The target was ATP synthase subunit delta from Bdellovibrionales.

Target sequence: MKKTKLAQTYSKAYYSLAMEQACIKEVLKDCNNLLALFEKEPSFLLFFDNQVSSIKKQKQALQVVLDKFSFHTVTKNFLSLLLENKRFFLIKNIISLLFLLQNEHNKILKGSVISVASLSDLEKKQLETALVDQFKANVTLEYKQDPSLAEGFIVRIAGHTLNTSFNNKIDNLNKHIKRNLSF

Starting minibinder: SRREVRRKIREAARLIRRVKNPKGRRFLSSILRRIIRSLSSESDETLMIRLIILLVFIVVFINNDDDD

In silico complex, binder last:
Amino acid sequence: MKKTKLAQTYSKAYYSLAMEQACIKEVLKDCNNLLALFEKEPSFLLFFDNQVSSIKKQKQALQVVLDKFSFHTVTKNFLSLLLENKRFFLIKNIISLLFLLQNEHNKILKGSVISVASLSDLEKKQLETALVDQFKANVTLEYKQDPSLAEGFIVRIAGHTLNTSFNNKIDNLNKHIKRNLSF
Amino acid sequence: SRREVRRKIREAARLIRRVKNPKGRRFLSSILRRIIRSLSSESDETLMIRLIILLVFIVVFINNDDDD
Repeated sequence: MKKTKLAQTYSKAYYSLAMEQACIKEVLKDCNNLLALFEKEPSFLLFFDNQVSSIKKQKQALQVVLDKFSFHTVTKNFLSLLLENKRFFLIKNIISLLFLLQNEHNKILKGSVISVASLSDLEKKQLETALVDQFKANVTLEYKQDPSLAEGFIVRIAGHTLNTSFNNKIDNLNKHIKRNLSF
Repeated sequence: SRREVRRKIREAARLIRRVKNPKGRRFLSSILRRIIRSLSSESDETLMIRLIILLVFIVVFINNDDDD
């Protein structure tokens, strides 16, 4: 349990840094290369175990390997940090969680919005922003009109149906925005 | 190139003998033996990557033998 939580902490930090530095593609490529290497020779991980070699040897070897194989600077710094903190044994778990974070980030939820009248571009943007915030994922919405509806608009997304004319979630956000923009 | 793979295997074997720490020498030798057993099943590119990393480990052990 402590091992899994610690690996989650490192993977989130690594992912955030890769996104801030706009190098997530390069970092993911580095991670694939590392996993392939460790699969071919599991004893390479044992080299970074205190039982086989000293921390001095581990630091020297890591630096040379990372430089030789042209790993991205963010990857080099992260692996060096793991080694310094004696957390290198978590690397396979951290990489697995990093790929999961990328998959969740790229998840696109598709939904539909049915409204009595056409939504303005501003209303569409506000709705999409609120849904992204609520579902923590990118959204793609198909907008349809149905004048026969008794209600203003209905949102269907991720198996949920949200009635925004009596809006339990979106209306609270809109009311908050209107209060803050008071004339 | 298989010729270069075999040359690096010989270099690794020679350098491993210079490692003073017996535990380190056994660890490095086991990696080299696994590489040799893989000669028929892996590409020369993959074998070269493994050998280059092994050579780095060997040199680090030689340069830091007095730390163990």

All structures and changes in binding were computed, not measured.

The first step put tryptophan in place of Phe27 and isoleucine in place of Phe57. Phe27, in binder helix 2, had rested against target Ser43, Leu46, Phe47 and Val52, and Phe57, in helix 3, against target Phe44, Phe47 and Ala61. The resulting complex was predicted to be looser than with the starting design. The variant could not be placed reliably on the target. Either the larger ring or the β-branched isoleucine may have fitted poorly around target Phe47.

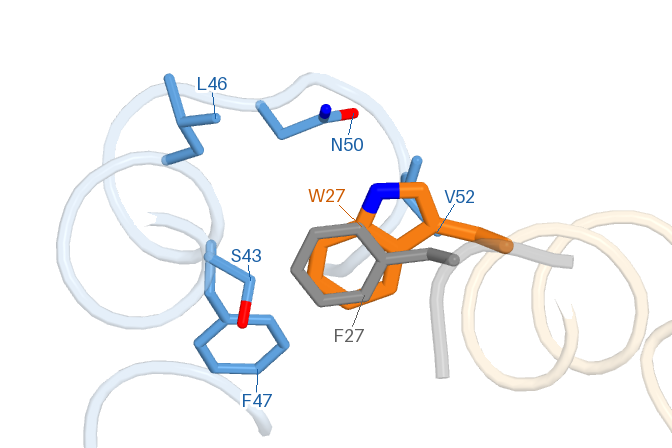
Tryptophan in place of Phe27 near target Ser43, Leu46, Phe47 and Val52, with the old side chain gray, the new one orange and target residues blue. Only one of the repeated predictions is pictured each time, with dashes for its possible hydrogen bonds; some don't hold up in repeat predictions, and the text doesn't count them.

The next step put threonine in place of Val56, a helix 3 residue that touched target Ala61, Val64 and Val65. For this variant, expected binding was weaker than that of the starting design. Threonine retained only the contact with target Val64. It resembles valine in shape, but its hydroxyl may have suited this nonpolar patch less well in this version of the binder.

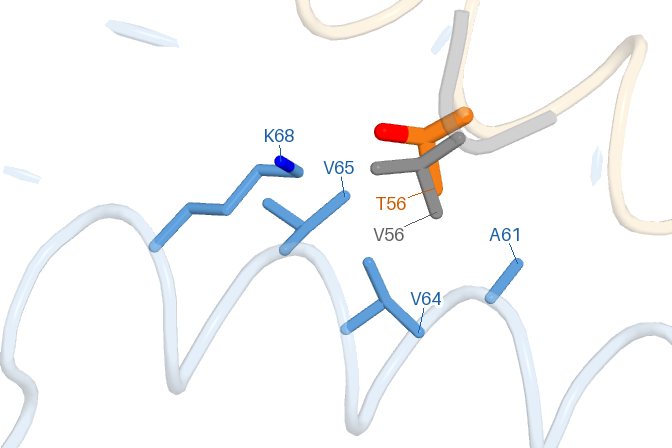
Threonine in place of Val56, with target Ala61, Val64, Val65 and Lys68.

Leucine was then tried in place of both Phe27, beside target Phe47, and Ile53, which lay in helix 3 against target Leu37, Phe44, Val65 and Phe69. Placed in the starting design, the pair shifted predicted binding very unfavorably. No dependable bound arrangement emerged. Both positions stayed hydrophobic, suggesting that shape also mattered at one or both.

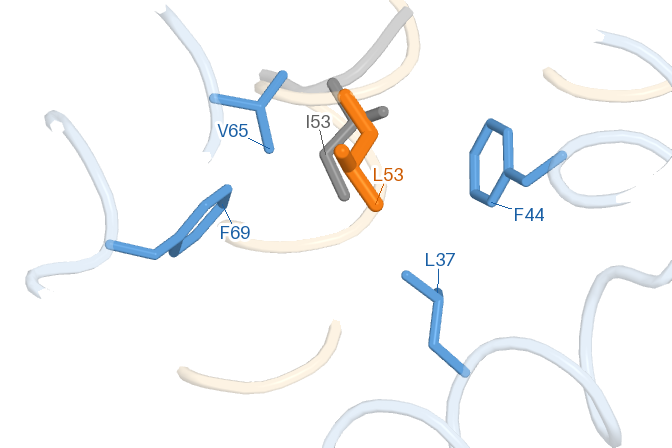
Leucine in place of Ile53, with target Leu37, Phe44, Val65 and Phe69.

Another step put isoleucine in place of Arg34 and methionine in place of Glu42. Arg34, in helix 2, had formed a salt bridge with target Glu41 and a hydrogen bond with target Ser43, while Glu42, in a loop, only grazed target Lys40. For predicted binding, the edits were detrimental. The binder's position became uncertain. Isoleucine can form neither of arginine's polar interactions, a plausible cause, although methionine could have contributed.

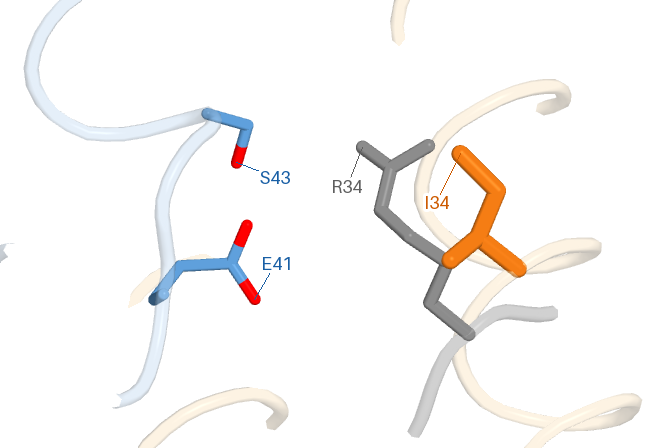
Isoleucine in place of Arg34, with target Glu41 and Ser43.

Leucine in place of Phe57 was tested alone, at the position facing target Phe44, Phe47 and Ala61. The modelled complex was likely tighter than with the starting design, and this variant became the best design so far. Leucine touched only target Phe47, and binder Val56 lost its contact with target Ala61. The contacts therefore did not explain the gain, though a smaller side chain well suited to a helix may have let the binder settle more comfortably.

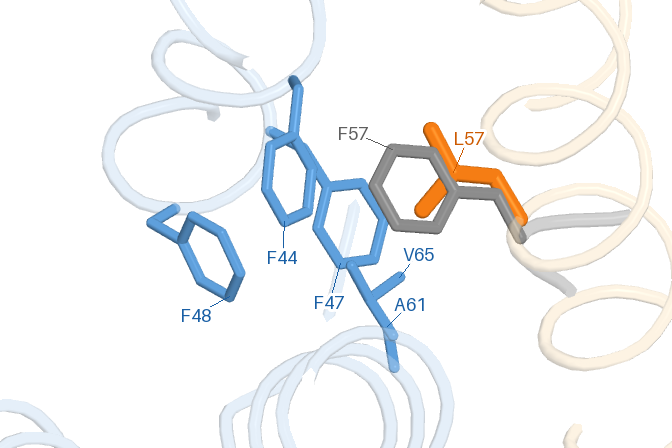
Leucine in place of Phe57, with target Phe44, Phe47, Phe48, Ala61 and Val65.

With Leu57 retained, phenylalanine went in place of Lys23 and asparagine in place of Asp67. Lys23, in helix 2, had no persistent target contact in this design, and Asp67, in the binder's tail, brushed target Ser54 and Lys57. Binding was expected to be weaker than that of the best design so far. Phe23 reached target Val52, but Asn67 made no lasting contact, and binder Asn64 lost its backbone hydrogen bond with target Lys57. Removing a negative charge near that lysine may have outweighed the new hydrophobic contact.

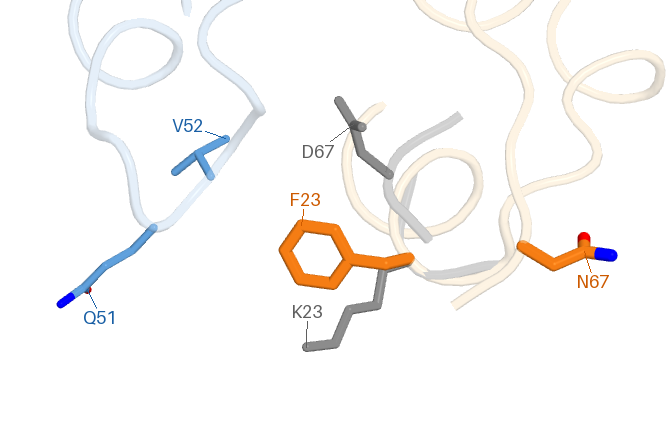
Asparagine in place of Asp67 and phenylalanine in place of Lys23, with target Gln51 and Val52 and the old binder overlaid on the new pose.

The following step put tryptophan in place of Asn21, a loop residue without steady target contact, and tyrosine in place of Asp67, near target Ser54 and Lys57. In the best design so far, these edits shifted computed binding sharply for the worse. The bound geometry was unresolved. Bulky rings may have crowded the edge of the site or disturbed the binder's loops.

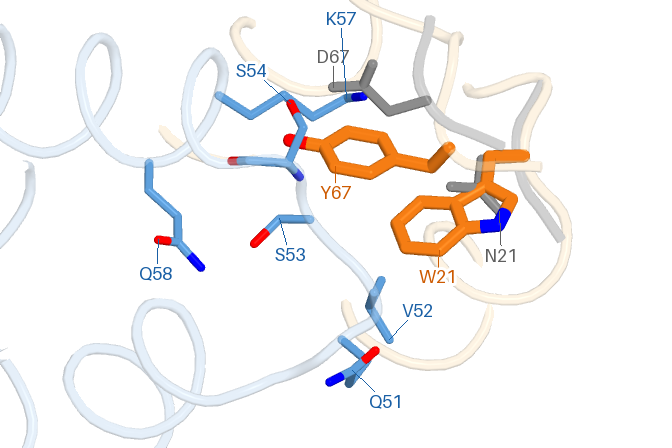
Tyrosine in place of Asp67 and tryptophan in place of Asn21, overlaid on the earlier pose, with target Gln51 to Ser54, Lys57 and Gln58.

Two helix 3 edits followed: tyrosine in place of Ile49, which touched target Lys40 and Phe69, and glutamine in place of Val60, which touched target Lys57, Gln60 and Ala61. Together they were predicted to be highly detrimental to binding. No reliable placement was found. Both replaced compact nonpolar side chains with longer, more polar ones, and either could have prevented the helix from lying close to the target.

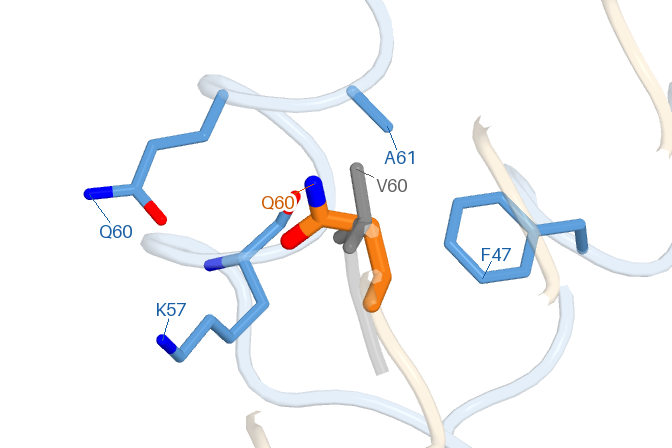
Glutamine in place of binder Val60, with target Phe47, Lys57, Gln60 and Ala61.

Next came methionine in place of Ile52, which lay in helix 3 against target Lys68 and Phe69, and glutamate in place of Asp66, a tail residue with no regular target contact. The predicted complex was looser than with the best design so far. Methionine kept the same partners, Glu66 remained unengaged, and binder Val56 gained a contact with target Lys68. These contacts offered no clear reason for the decline.

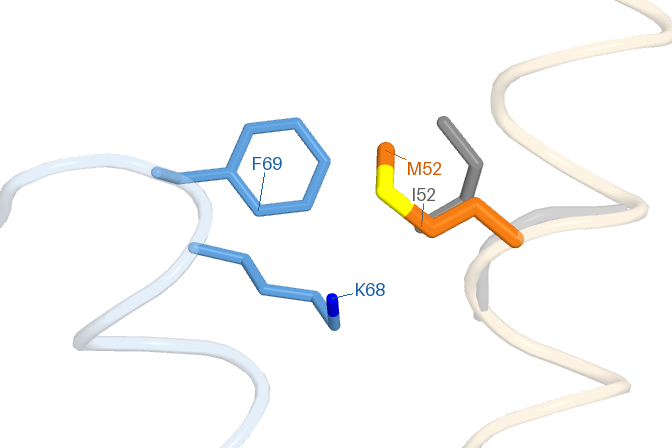
Methionine in place of Ile52, with target Lys68 and Phe69.

Threonine in place of Ile52, again facing target Lys68 and Phe69, was combined with serine in place of Asp67, near target Ser54 and Lys57. Expected binding was on par with that of the best design so far, and neither edit was kept. Thr52 touched only target Phe69, binder Val56 picked up target Lys68, and Ser67 had no stable partner. Either both edits mattered little or their effects cancelled.

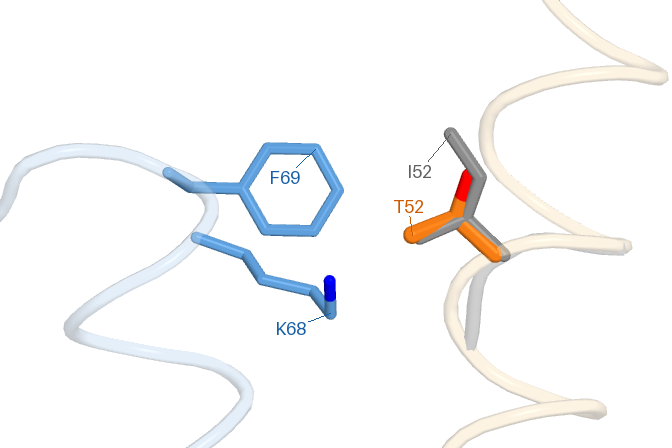
Threonine in place of Ile52, with target Lys68 and Phe69.

A further step put isoleucine in place of Phe27, then touching target Ser43, Phe47 and Val52, and phenylalanine in place of Arg50. Arg50, in helix 3, had lain against target Lys40 and Glu41, with a hydrogen bond to the former's backbone and a salt bridge to the latter. The pair moved predicted binding far in the unfavorable direction. The variant had no well-defined position on the target. Loss of arginine's polar bonds, of the ring at position 27, or of both was the likely cause.

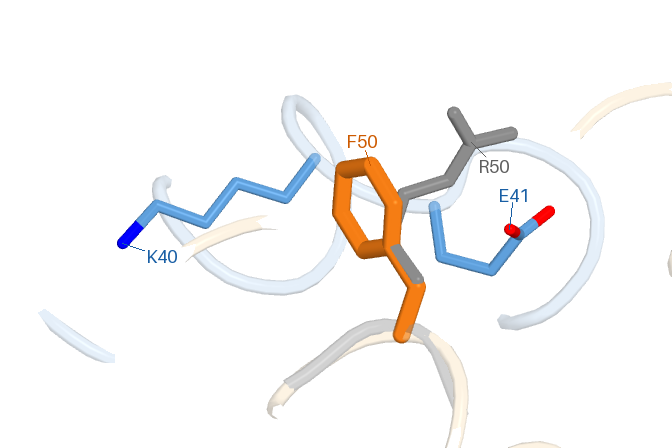
Phenylalanine in place of Arg50, overlaid on the earlier pose, with target Lys40 and Glu41.

Threonine in place of Ile52, beside target Lys68 and Phe69, was then paired with glutamine in place of Glu42, which had no steady target contact in this design. For predicted binding, the combination was beneficial, and both edits joined Leu57 in the best design so far. Thr52 again touched target Phe69 and binder Val56 gained target Lys68, while Gln42 stayed unengaged. Similar contacts had accompanied the earlier neutral pairing, so the difference may have come from keeping Asp67 or from removing the charge at position 42.

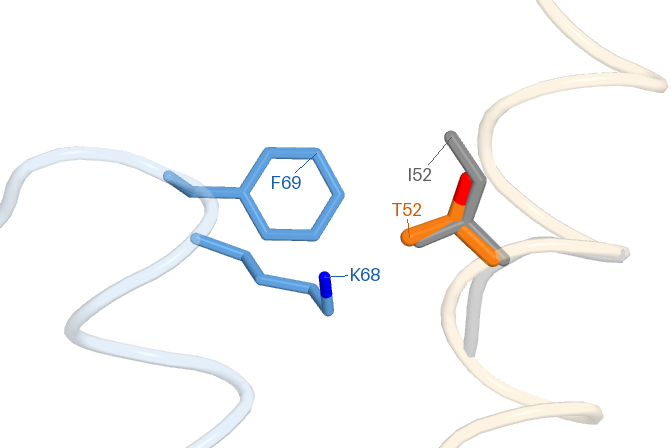
Threonine in place of Ile52, from the variant also carrying Gln42, with target Lys68 and Phe69.

Glutamine went in place of Thr46, a helix 3 residue resting on target Lys40. The modelled complex was much looser than with the best design so far. Glutamine only skimmed that lysine, although binder Arg34 regained its salt bridge with target Glu41 and binder Val56 its contact with target Ala61. The short threonine probably fitted the lysine better, but the contacts hardly accounted for so large a loss.

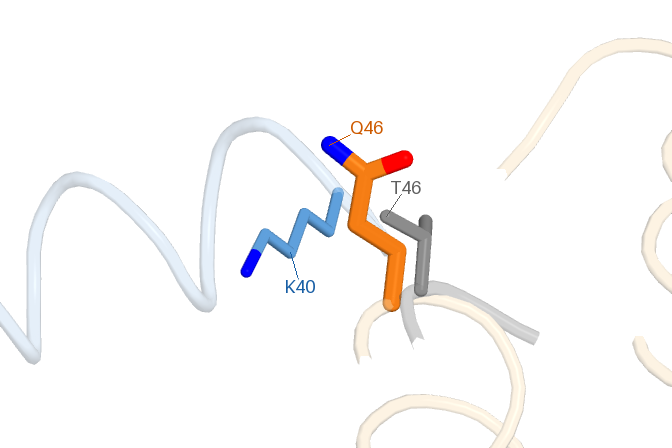
Glutamine in place of Thr46, with target Lys40.

The next step put valine in place of Ile31, which touched target Ser43 from helix 2, and glutamate in place of Asp67, which lightly contacted target Ser54, Lys56 and Lys57. Expected binding matched that of the best design so far, which was retained. Val31 still touched target Ser43, and Glu67 formed a hydrogen bond with target Ser54 and lay against target Lys56. Binder Arg50 gained packing against target Glu41, but binder Phe27 lost target Phe47 and binder Arg34 lost its hydrogen bond to target Ser43. Gains and losses may have balanced.

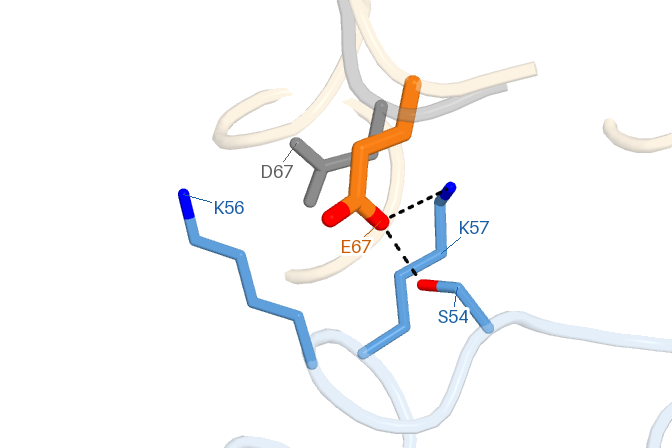
Glutamate in place of Asp67, with target Ser54, Lys56 and Lys57.

Leucine in place of Phe27, facing target Ser43, Phe47 and Val52, was tested with tyrosine in place of Ile53, now against target Leu37, Glu41 and Phe44. Placed in the best design so far, they shifted predicted binding very unfavorably. No trustworthy complex was obtained. Tyrosine may have been too large for this central position, but Leu27 had also appeared in an earlier large decline and could have been responsible.

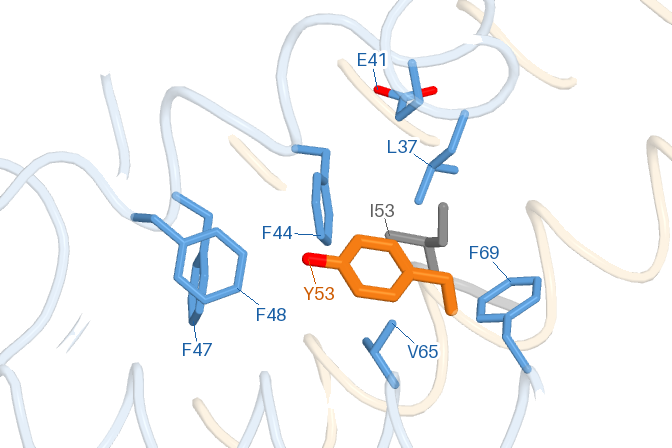
Tyrosine in place of Ile53, with target Leu37, Glu41, Phe44, Phe47, Val65 and Phe69.

Valine then went in place of Leu28, a helix 2 residue without persistent target contact, together with threonine in place of Val56, which now touched target Val64, Val65 and Lys68. For computed binding, the edits were beneficial, and both entered the best design so far. Val28 made no steady target contact, and Thr56 touched target Val64 and Val65. Threonine alone had been unfavorable in the starting design, where it missed target Val65. The intervening edits or Val28 may have changed how the helix sat, so the gain could not be assigned to threonine itself.

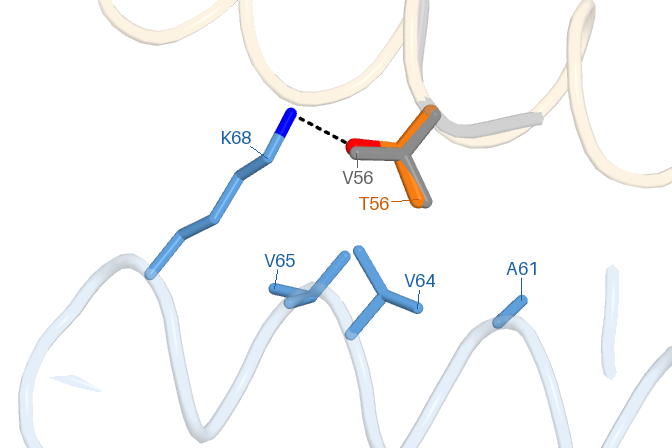
Threonine in place of Val56, from the variant also carrying Val28, with target Ala61, Val64, Val65 and Lys68.

Phenylalanine in place of Arg50, which bonded to target Glu41 and the backbone of target Lys40, was combined with valine in place of Leu57, which touched target Phe47. The complex was predicted to be far looser than with the best design so far. Its geometry could not be established. The arginine's polar bonds were again removed, and valine, β-branched like the isoleucine tried earlier, may also have suited position 57 poorly.

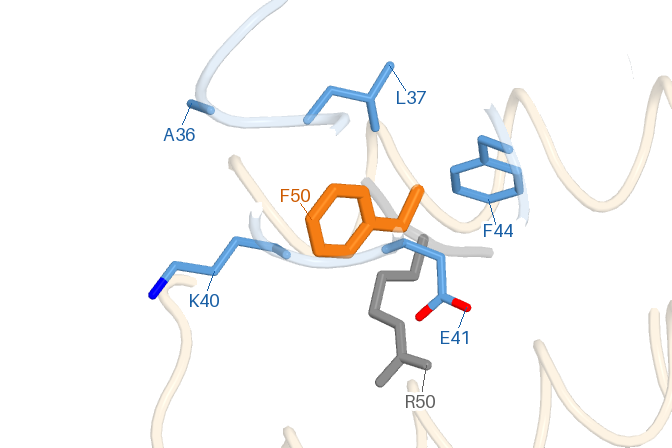
Phenylalanine in place of Arg50, with target Ala36, Leu37, Lys40, Glu41 and Phe44.

The best design overall carried Val28, Gln42, Thr52, Thr56 and Leu57. It was predicted to bind far better than the starting design, with a confidently modelled interface.

Final sequence: SRREVRRKIREAARLIRRVKNPKGRRFVSSILRRIIRSLSSQSDETLMIRLTILLTLIVVFINNDDDD

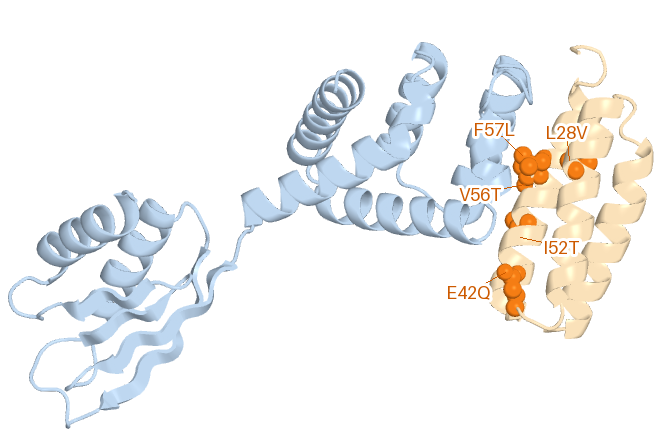
The final complex, with the target pale blue, the binder pale orange and side chains that differ from the start as orange spheres.

The predictions favored a binder whose helix 3 laid modest, mostly nonpolar side chains along the target: Ile49 against target Lys40 and Phe69, Ile53 against target Leu37 and Phe44, and Val60 against target Ala61. Around target Phe47, they favored leucine at position 57, the only gain isolated by a single edit, alongside Phe27 and the untested Phe61. Threonine was accommodated at positions 52 and 56, the latter depending on context.

At the polar edges, the predictions favored binder Thr46 on target Lys40, Arg50 bonding to target Lys40 and Glu41, and Arg34 bonding to target Ser43. Binder Asn64 and Asp67 engaged target Lys56, Lys57 and Gln60, although variants with serine or glutamate at position 67 were predicted to be neutral. The computed results argued against glutamine at position 46 and, less directly because the edits were paired, against replacing Phe27 or either of these arginines, putting β-branched residues at position 57, or adding long or bulky side chains at positions 49, 53 and 60.